Designing a Minibinder for the FAD Assembly Factor SdhE

How does a small protein grip a surface where positive charges sit among nonpolar and aromatic groups? Arginine and lysine complicate the problem, since each offers both a charged tip to pair with and a hydrocarbon stem to lie against. Such a site lies on our target, the FAD assembly factor SdhE from a Rhodobiaceae bacterium.

Target sequence: MNKILIRKLIYRSWHRGTKELDMILGNFAESNLHNLNETELNEYLVILDEEDPDLYQWLVNNQNPNKNIDMNIINKIRNFINDNKISYD

Starting binder, 88 residues: MSEEILKKIKEKGEKLYREVREEYPGFTKEDAEILLFFGVADGKIDDEFIKSALRHHPKYKEYSEEEKKKKLKKAKEILEKILEEVLQ

The two are predicted to dock like this:
Amino acid sequence: MNKILIRKLIYRSWHRGTKELDMILGNFAESNLHNLNETELNEYLVILDEEDPDLYQWLVNNQNPNKNIDMNIINKIRNFINDNKISYD
Amino acid sequence: MSEEILKKIKEKGEKLYREVREEYPGFTKEDAEILLFFGVADGKIDDEFIKSALRHHPKYKEYSEEEKKKKLKKAKEILEKILEEVLQ
């Protein structure tokens, strides 16, 4: 387990361009990254490299990526959002 | 990472914070320390962490894209210089 990689991913998860994505990704990272294997952590890193508008469409509006993105991580984040049922008014 | 290096990161993070706080309002002492920590771990500064820190500052949204690039470049140069001081 690469603890430094997890710290980097948590930092980036909390530091997006919108408060809504901060709350989604930051909370997901705090709750879940320690349970991911190294392959899954690298997949999450690839997701974090994407732009905020795309992430919002994929995670909040449930639009499927039109590029080669690993849906395993996307589905984990979507499930996290649903399980916590957080309102973003 | 050794206790001595961690102490240097804390000391140089304070220096970094003091050098940048007027130009980069909202950049915190904790940002400075953690970005240096990542720099030591990697042996280099990754632009994505600087971008992440800068994106959170209230005034950052008011800058043009050209100004954002200029501020990113300047922040990276300062952080790289201080990273060298930690690694000496």
């Amino acid at each position: 387990m690469n603890k430094i990689l997890i710290r980097k991913l948590i930092y980036r998860s909390w530091h997006r361009g919108t408060k809504e994505l901060d709350m989604i990704l930051g909370n997901f990272a705090e709750s879940n990254l320690h349970n991911l294997n190294e392959t899954e952590l690298n997949e999450y890193l690839v997701i974090l490299d994407e732009e905020d508008p795309d992430l919002y469409q994929w995670l909040v509006n449930n639009q499927n990526p039109n590029k080669n993105i690993d849906m395993n991580i996307i589905n984990k984040i979507r499930n996290f959002i649903n399980d916590n049922k957080i309102s973003y008014d | 990472m050794s206790e001595e290096i961690l102490k240097k990161i804390k000391e140089k993070g304070e220096k970094l914070y003091r050098e940048v706080r007027e130009e980069y309002p909202g950049f915190t002492k904790e940002d400075a320390e953690i970005l240096l920590f990542f720099g030591v771990a990697d042996g280099k500064i990754d632009d994505e962490f600087i971008k992440s820190a800068l994106r959170h500052h209230p005034k950052y949204k008011e800058y043009s894209e050209e100004e954002k690039k200029k501020k990113l470049k300047k922040a990276k140069e300062i952080l790289e210089k201080i990273l060298e001081e930690v690694l000496q």

Every structure and binding outcome here is computed, and nothing has been measured. The binder's second and third helices face a target helix bearing Ile4, Arg7, Lys8, Tyr11 and Arg12, followed by a loop with His15, Arg16 and Gly17. Each candidate is compared with the parent sequence, the best design so far, and replacements always refer to the binder.

What does I34F+F49E+R55V+H56F do? On the target, Ile34 touches Tyr11, Phe49 covers Lys8 and Arg12, and Arg55 meets Arg16. His56 rests on His15 and hydrogen-bonds to Asp22 and the Trp14 backbone.

Prediction: Binding is weaker, and the parent stays. No reliable complex emerges. Losing the His56 hydrogen bonds may matter, but the replacements cannot be judged separately.

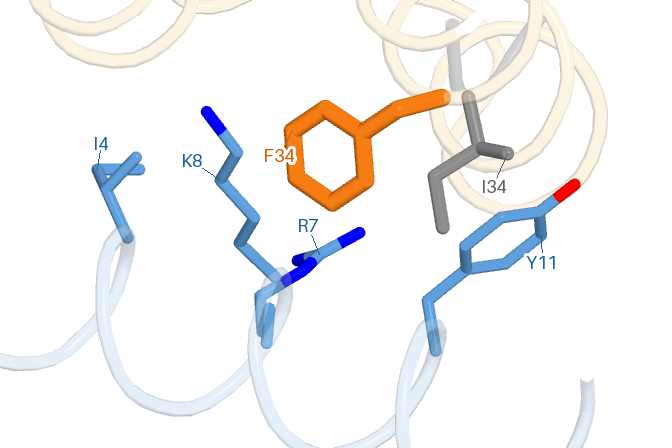
I34F beside target Ile4, Arg7, Lys8 and Tyr11, with the old side chain gray, the new one orange and target residues blue. These views use one predicted model apiece and draw its polar contacts as dashes; some don't hold up in repeat predictions, and the text doesn't count them.

How about F49I+S52V+A53V+R55Q, all in the third helix? Phe49 and Arg55 have the partners just described, Ser52 lies against target Tyr11 and His15, and Ala53 grazes that tyrosine.

Prediction: The set impairs binding and is dropped. Its placement on the target is uncertain. Several beta-branched side chains, which helices accommodate poorly, could be responsible.

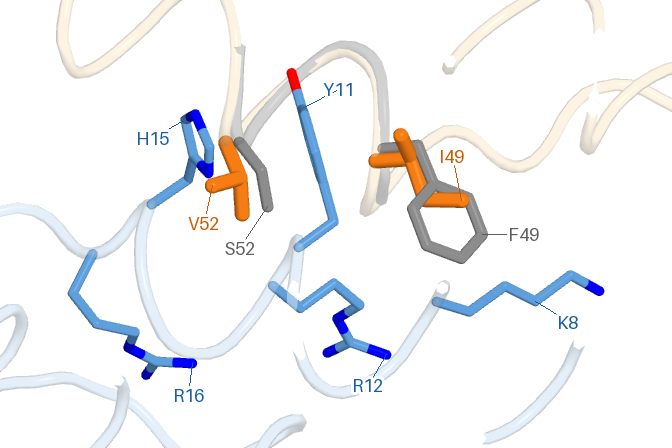
F49I and S52V, superimposed on the parent's pose, with target Lys8, Tyr11, Arg12, His15 and Arg16.

What happens with F37E, where the second helix lays a ring against target Ile4 and Arg7?

Prediction: Binding is stronger, and F37E enters the parent sequence. Glu37 forms a salt bridge with Arg7, while the binder's Phe38 picks up Ile4. The arginine probably prefers a polar partner, and the nonpolar contact survives through a neighbor.

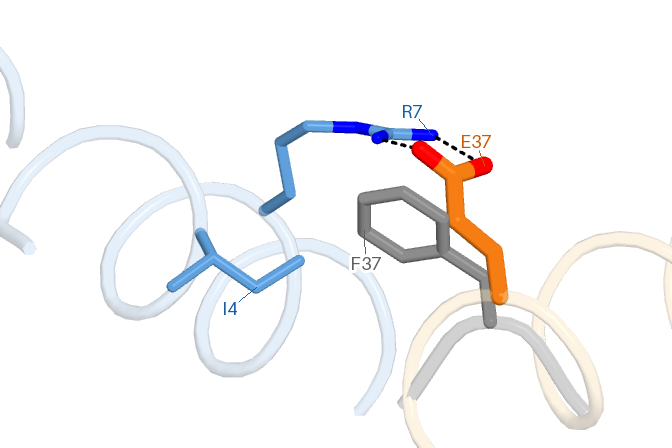
F37E with target Ile4 and Arg7.

What does A53F change, given that Ala53 only brushes target Tyr11?

Prediction: Binding is about the same, so Ala53 stays. The ring merely skims target Tyr11 and His15, while the binder's Asp31 loses its hydrogen bond to Tyr11 and Ser52 loses contact with it. The extra bulk apparently finds no pocket to fill.

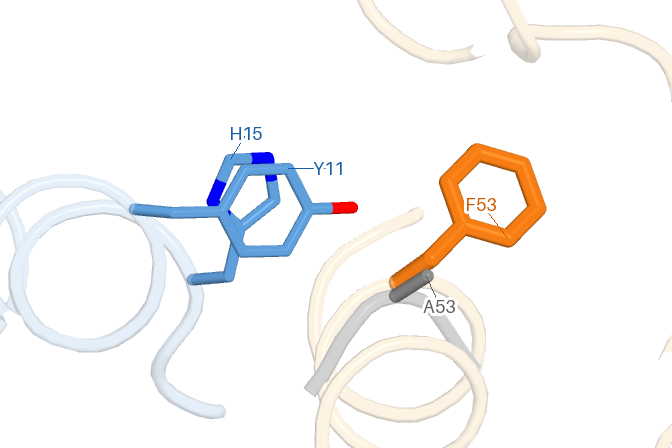
A53F with target Tyr11 and His15.

Where does F38E+F49Q+S52D+R55Q lead? Phe38 spans target Ile4, Arg7, Lys8 and Tyr11. Along the third helix, Phe49 meets target Lys8 and Arg12, Ser52 meets Tyr11 and His15, and Arg55 meets Arg16 and Gly17.

Prediction: This candidate binds far worse and is discarded. The model cannot settle on a complex. Removing both rings plausibly costs more buried surface than added acids can repay, even against a basic site.

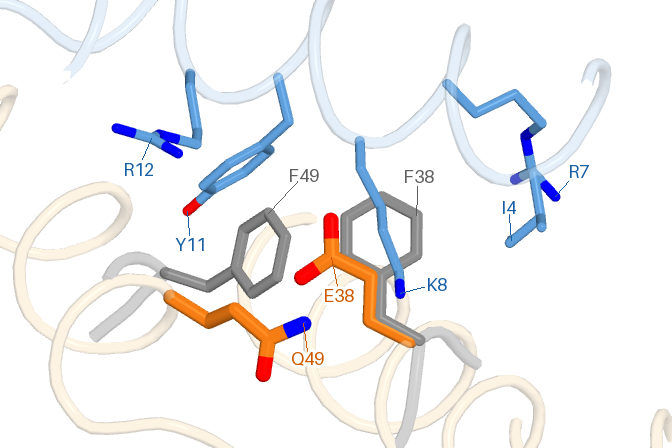
F38E and F49Q, overlaid on the parent's pose, with target Ile4, Arg7, Lys8, Tyr11 and Arg12.

Leu35, in the second helix, sits against target Tyr11. What follows from L35Y?

Prediction: Binding weakens, so leucine remains. There is no dependable pose to inspect, but a larger, rigid ring may crowd this spot or disturb the binder's own packing.

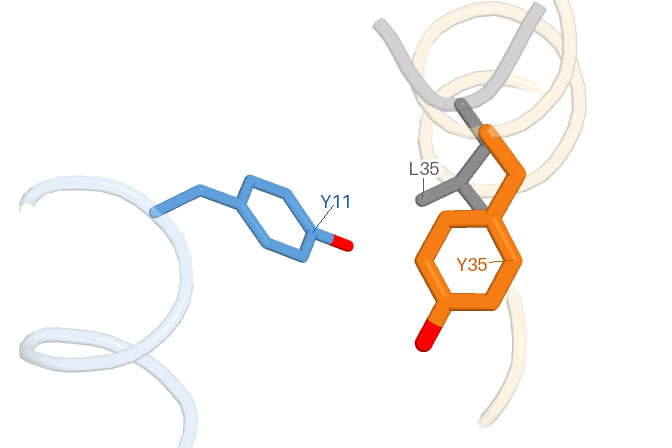
L35Y with target Tyr11.

What about L35M+A41L+S52L+K61L? Leu35 and Ser52 both touch target Tyr11, with Ser52 also reaching His15. Ala41 contacts target Ile4, and the loop residue Lys61 just reaches Gly17.

Prediction: Binding is much weaker, and none of these is kept. No convincing arrangement appears. Leucines at the formerly small positions 41 and 52 could hold the proteins apart, though neither is tested alone.

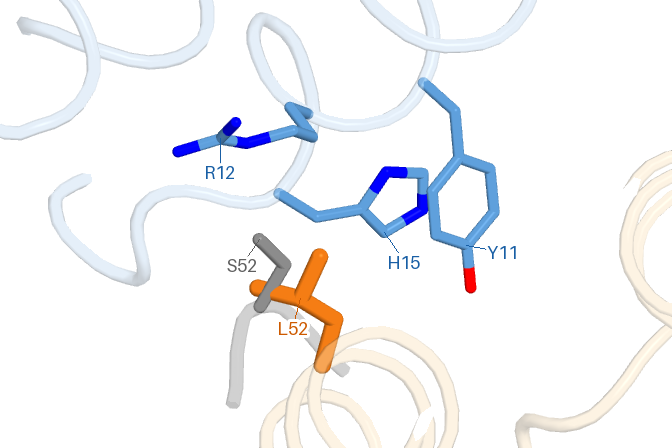
S52L with target Tyr11, Arg12 and His15.

How does I34L+L35I+F38K+K61F fare? Ile34, Leu35 and Phe38 all contact target Tyr11, Phe38 also covers Ile4, Arg7 and Lys8, and Lys61 grazes Gly17.

Prediction: It greatly impairs binding, leaving the parent unchanged. The docking is unreliable. One suspect is Lys38, which puts a positive charge where a ring lay against basic target residues.

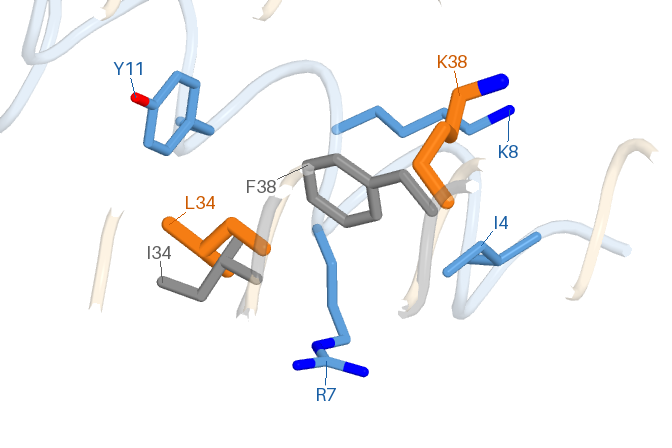
F38K and I34L, placed on the parent's pose, with target Ile4, Arg7, Lys8 and Tyr11.

What does F49D do by itself, at the ring that lies over target Lys8 and Arg12?

Prediction: It improves binding and is carried forward. The binder's new Asp49 still touches Lys8 and forms a salt bridge with Arg12. Its loop residue Asp46 now pairs with both, although Leu35 loses target Tyr11. This patch seems to suit a cluster of carboxylates, so the earlier candidates that altered position 49 did not show that its ring was essential.

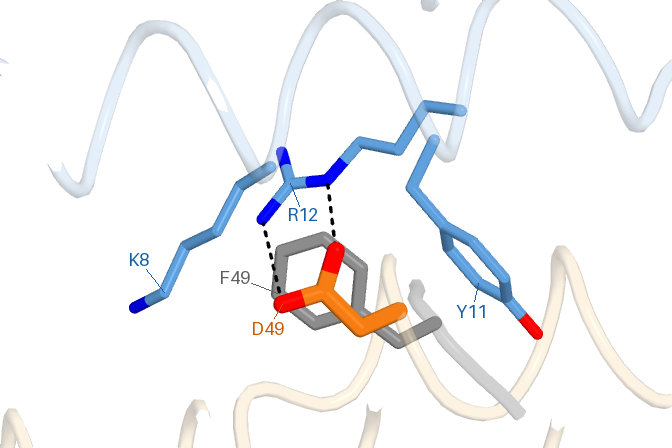
F49D with target Lys8, Tyr11 and Arg12.

And F38G, at the ring lying across target Ile4, Arg7, Lys8 and Tyr11?

Prediction: Binding is far weaker, and Phe38 is retained. No trustworthy complex forms. Glycine removes the packing surface and may loosen the helix too. The candidates with glutamate or lysine here also lacked the ring, which points to lost packing as a shared cause.

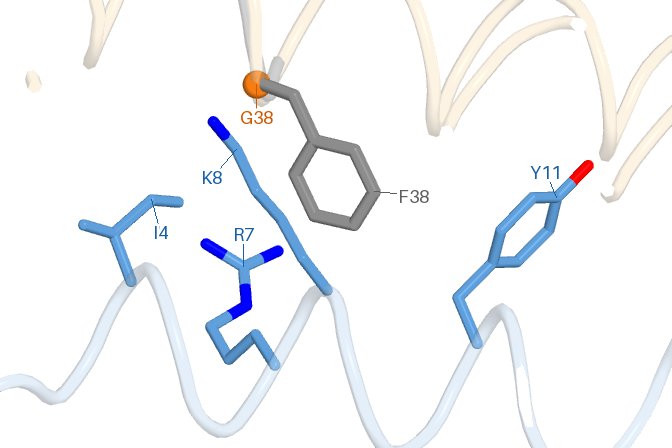
F38G, superimposed on the parent's pose, with target Ile4, Arg7, Lys8 and Tyr11.

What comes of R18N, in the first helix, where Arg18 has no lasting target contact?

Prediction: Binding is essentially unchanged, and the replacement is set aside. Asn18 also stays clear of the target, which probably explains the indifference.

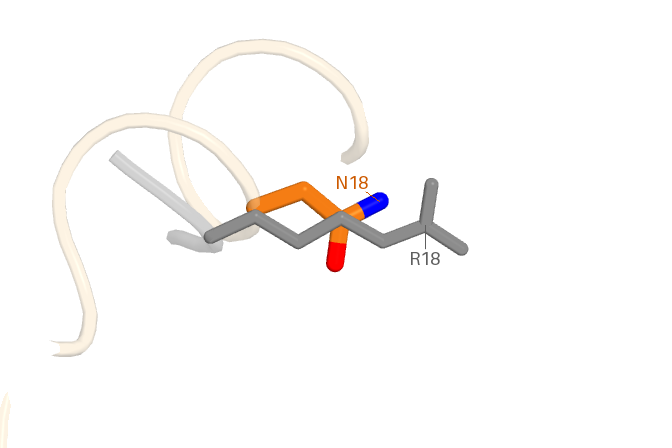
R18N, with no target residue near enough to draw.

Glu37 pairs with target Arg7. What is the effect of E37D, one carbon shorter?

Prediction: Binding holds about level, and Glu37 stays. Asp37 makes the same salt bridge, suggesting that the flexible arginine accommodates either length.

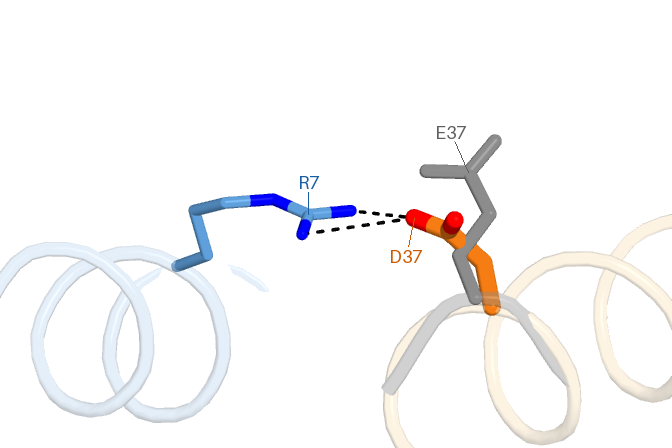
E37D with target Arg7.

What should we expect of R18N+S52A+E65K+I82Y? Ser52 touches target Tyr11 and His15, while Arg18 and the fourth helix's Glu65 and Ile82 have no steady target partners.

Prediction: This candidate binds better and becomes the parent sequence, with all its replacements. Ala52 nestles against target Tyr11 and Arg12, and the others remain off the interface. A small, helix-favoring side chain may fit well here. R18N alone was neutral, but the remaining replacements are not isolated, so alanine cannot claim the gain.

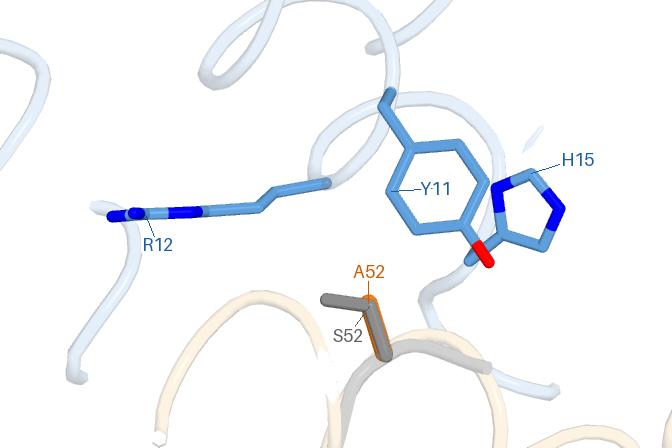
S52A with target Tyr11, Arg12 and His15.

What does D42E do to the second helix's salt bridge with target Lys8?

Prediction: Binding barely differs, so Asp42 remains. Glu42 keeps the bridge and lies against target Ile4 and Lys8, and the binder's Asp49 also bridges to Lys8. Perhaps that lysine is already well served, as the added contacts bring no clear benefit.

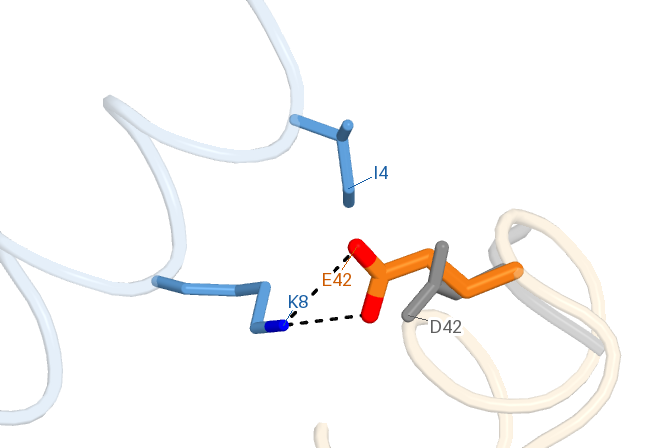
D42E with target Ile4 and Lys8.

How does I34T+E48K+K70E+L79I compare? Ile34 touches target Tyr11. Glu48 rests on target Arg12 but lies near the like charge of the target's Asp49. Lys70 and Leu79, in the fourth helix, make no regular contact.

Prediction: Binding is stronger, and the whole set is adopted. Thr34 still touches Tyr11. Lys48 forms a salt bridge with the target's Asp49, though it remains beside the positive Arg12, and the binder's own Asp49 gains a bridge to target Lys8. Matching the acidic edge of the site is a plausible reason, but the credit belongs to the group.

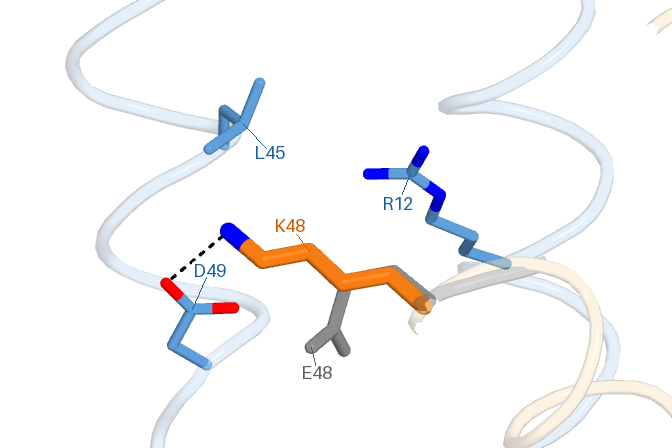
E48K with target Arg12, Leu45 and Asp49.

What results from D49E+K51E+A52V+R55N? The binder's Asp49 bridges target Lys8 and Arg12, Lys51 grazes target Glu51, and Ala52 touches Tyr11, Arg12 and His15. Arg55 lies along target Arg16 and hydrogen-bonds to the His15 backbone.

Prediction: Binding is much weaker, and the parent stands. Glu49 touches Lys8 but forms neither salt bridge, and the binder's Asp46 loses Arg12. Val52 keeps alanine's partners, while the binder's Glu51 and Asn55 make no steady contact. Disruption of the charge network and the loop contact probably combine.

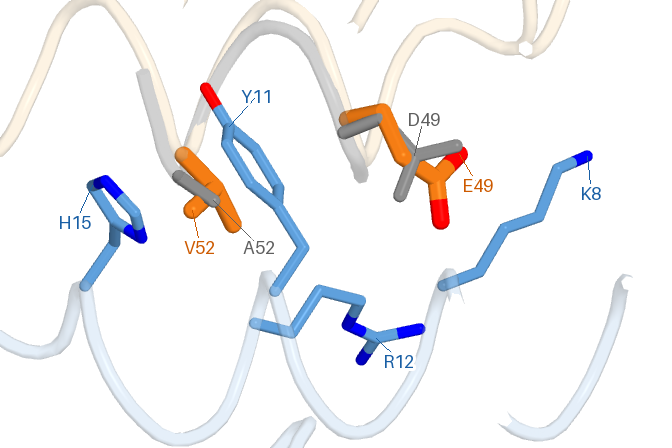
A52V and D49E with target Lys8, Tyr11, Arg12 and His15.

Arg55 hydrogen-bonds to the target's His15 backbone and lies against Arg16, a like charge. What does R55F do?

Prediction: It impairs binding, so Arg55 stays. Phe55 finds no lasting partner, and Ala52 loses target His15, although Ala53 gains Tyr11. Arginine's reach and hydrogen bonding seem to outweigh the nearby repulsion.

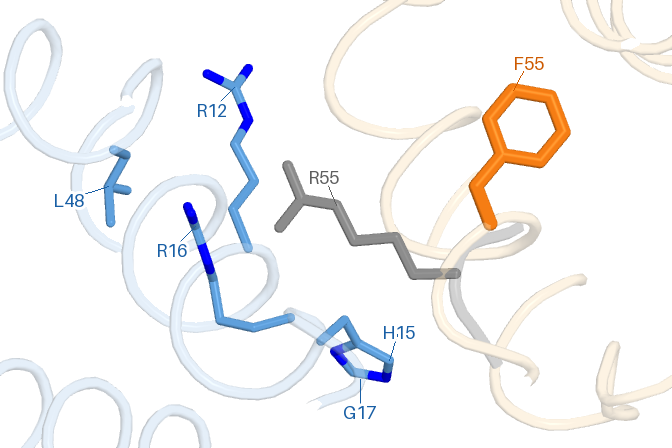
R55F with target Arg12, His15, Arg16, Gly17 and Leu48.

What about D42E+K48I+K51Q+A52R? Asp42 pairs with target Lys8, Lys48 touches Arg12 and pairs with target Asp49, Lys51 brushes target Glu51, and Ala52 meets Tyr11, Arg12 and His15.

Prediction: This candidate binds worse and is not kept. Glu42 holds its bridge, Ile48 retains only Arg12, and Gln51 loses touch. Arg52 hydrogen-bonds to the target's Leu48 backbone but leaves Tyr11 and approaches the positive Arg16. The binder's Asp49 also loses Lys8, and Arg55 loses its backbone hydrogen bond. Since D42E alone was neutral in an earlier parent, the third-helix replacements are the likelier cause.

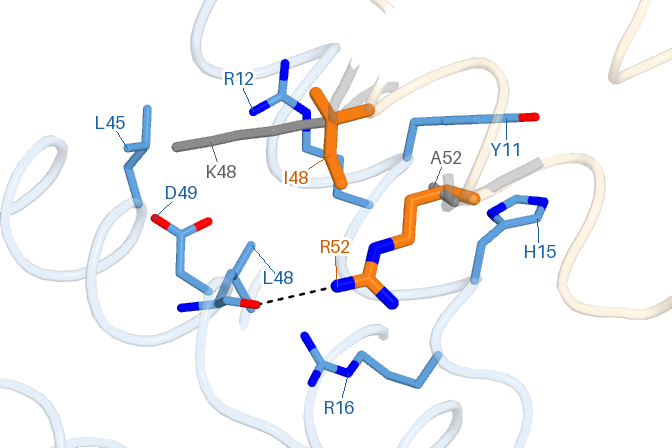
A52R and K48I with target Tyr11, Arg12, His15, Arg16, Leu45, Leu48 and Asp49.

What happens with E37S, which removes the charge paired with target Arg7?

Prediction: Binding is about the same, and Glu37 remains. Ser37 hydrogen-bonds to Arg7. With glutamate, aspartate and serine faring alike, a polar partner appears sufficient.

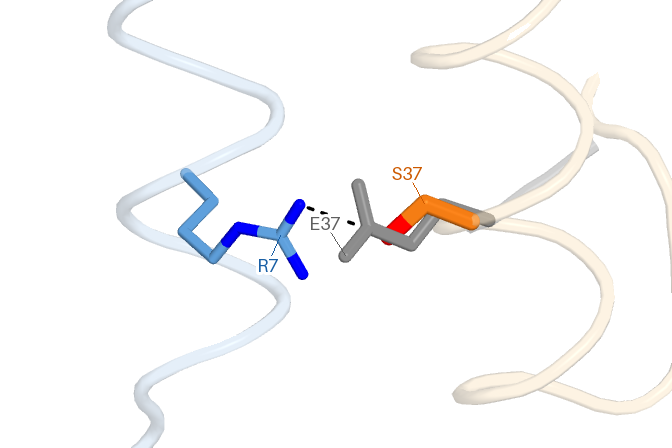
E37S with target Arg7.

The best design overall carries R18N+I34T+F37E+E48K+F49D+S52A+E65K+K70E+L79I+I82Y. It is predicted to bind far better than the starting binder, and its interface is modelled with confidence.

Final sequence: MSEEILKKIKEKGEKLYNEVREEYPGFTKEDAETLLEFGVADGKIDDKDIKAALRHHPKYKEYSKEEKKEKLKKAKEIIEKYLEEVLQ

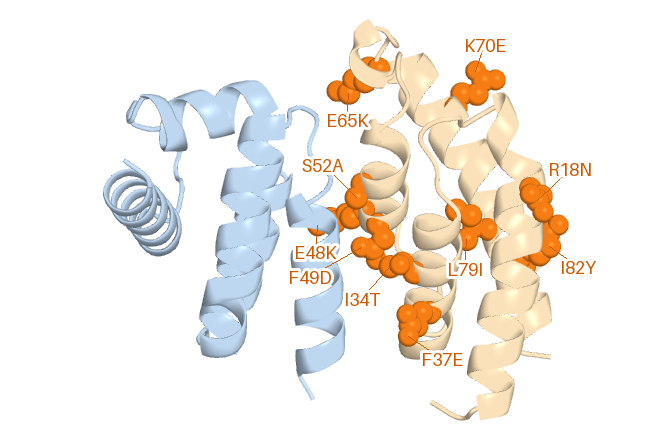
The final complex, with the target pale blue, the binder pale orange and side chains that differ from the start shown as orange spheres.

So what does this target want? The predictions favor a nonpolar center with polar partners around it. The binder's Phe38 supplies that center, across target Ile4, Arg7, Lys8 and Tyr11, with Ala41 beside Ile4. Around target Tyr11, the favored design places compact Thr34 and Ala52 and a hydrogen bond from Asp31.

For the charges, the predictions favor a polar side chain at binder position 37 facing Arg7, either acid at 42 facing Lys8, and aspartates at 46 and 49 facing Lys8 and Arg12. Lys48 complements the target's Asp49, though its support comes only from combined replacements. At the target's loop, Arg55 provides a backbone hydrogen bond and His56 rests against His15.

The predictions argue against removing the ring at 38, putting tyrosine at 35 or trading Arg55 for phenylalanine. More tentatively, they discourage residues larger than serine at 52 and a longer acid at 49, both seen only alongside other replacements.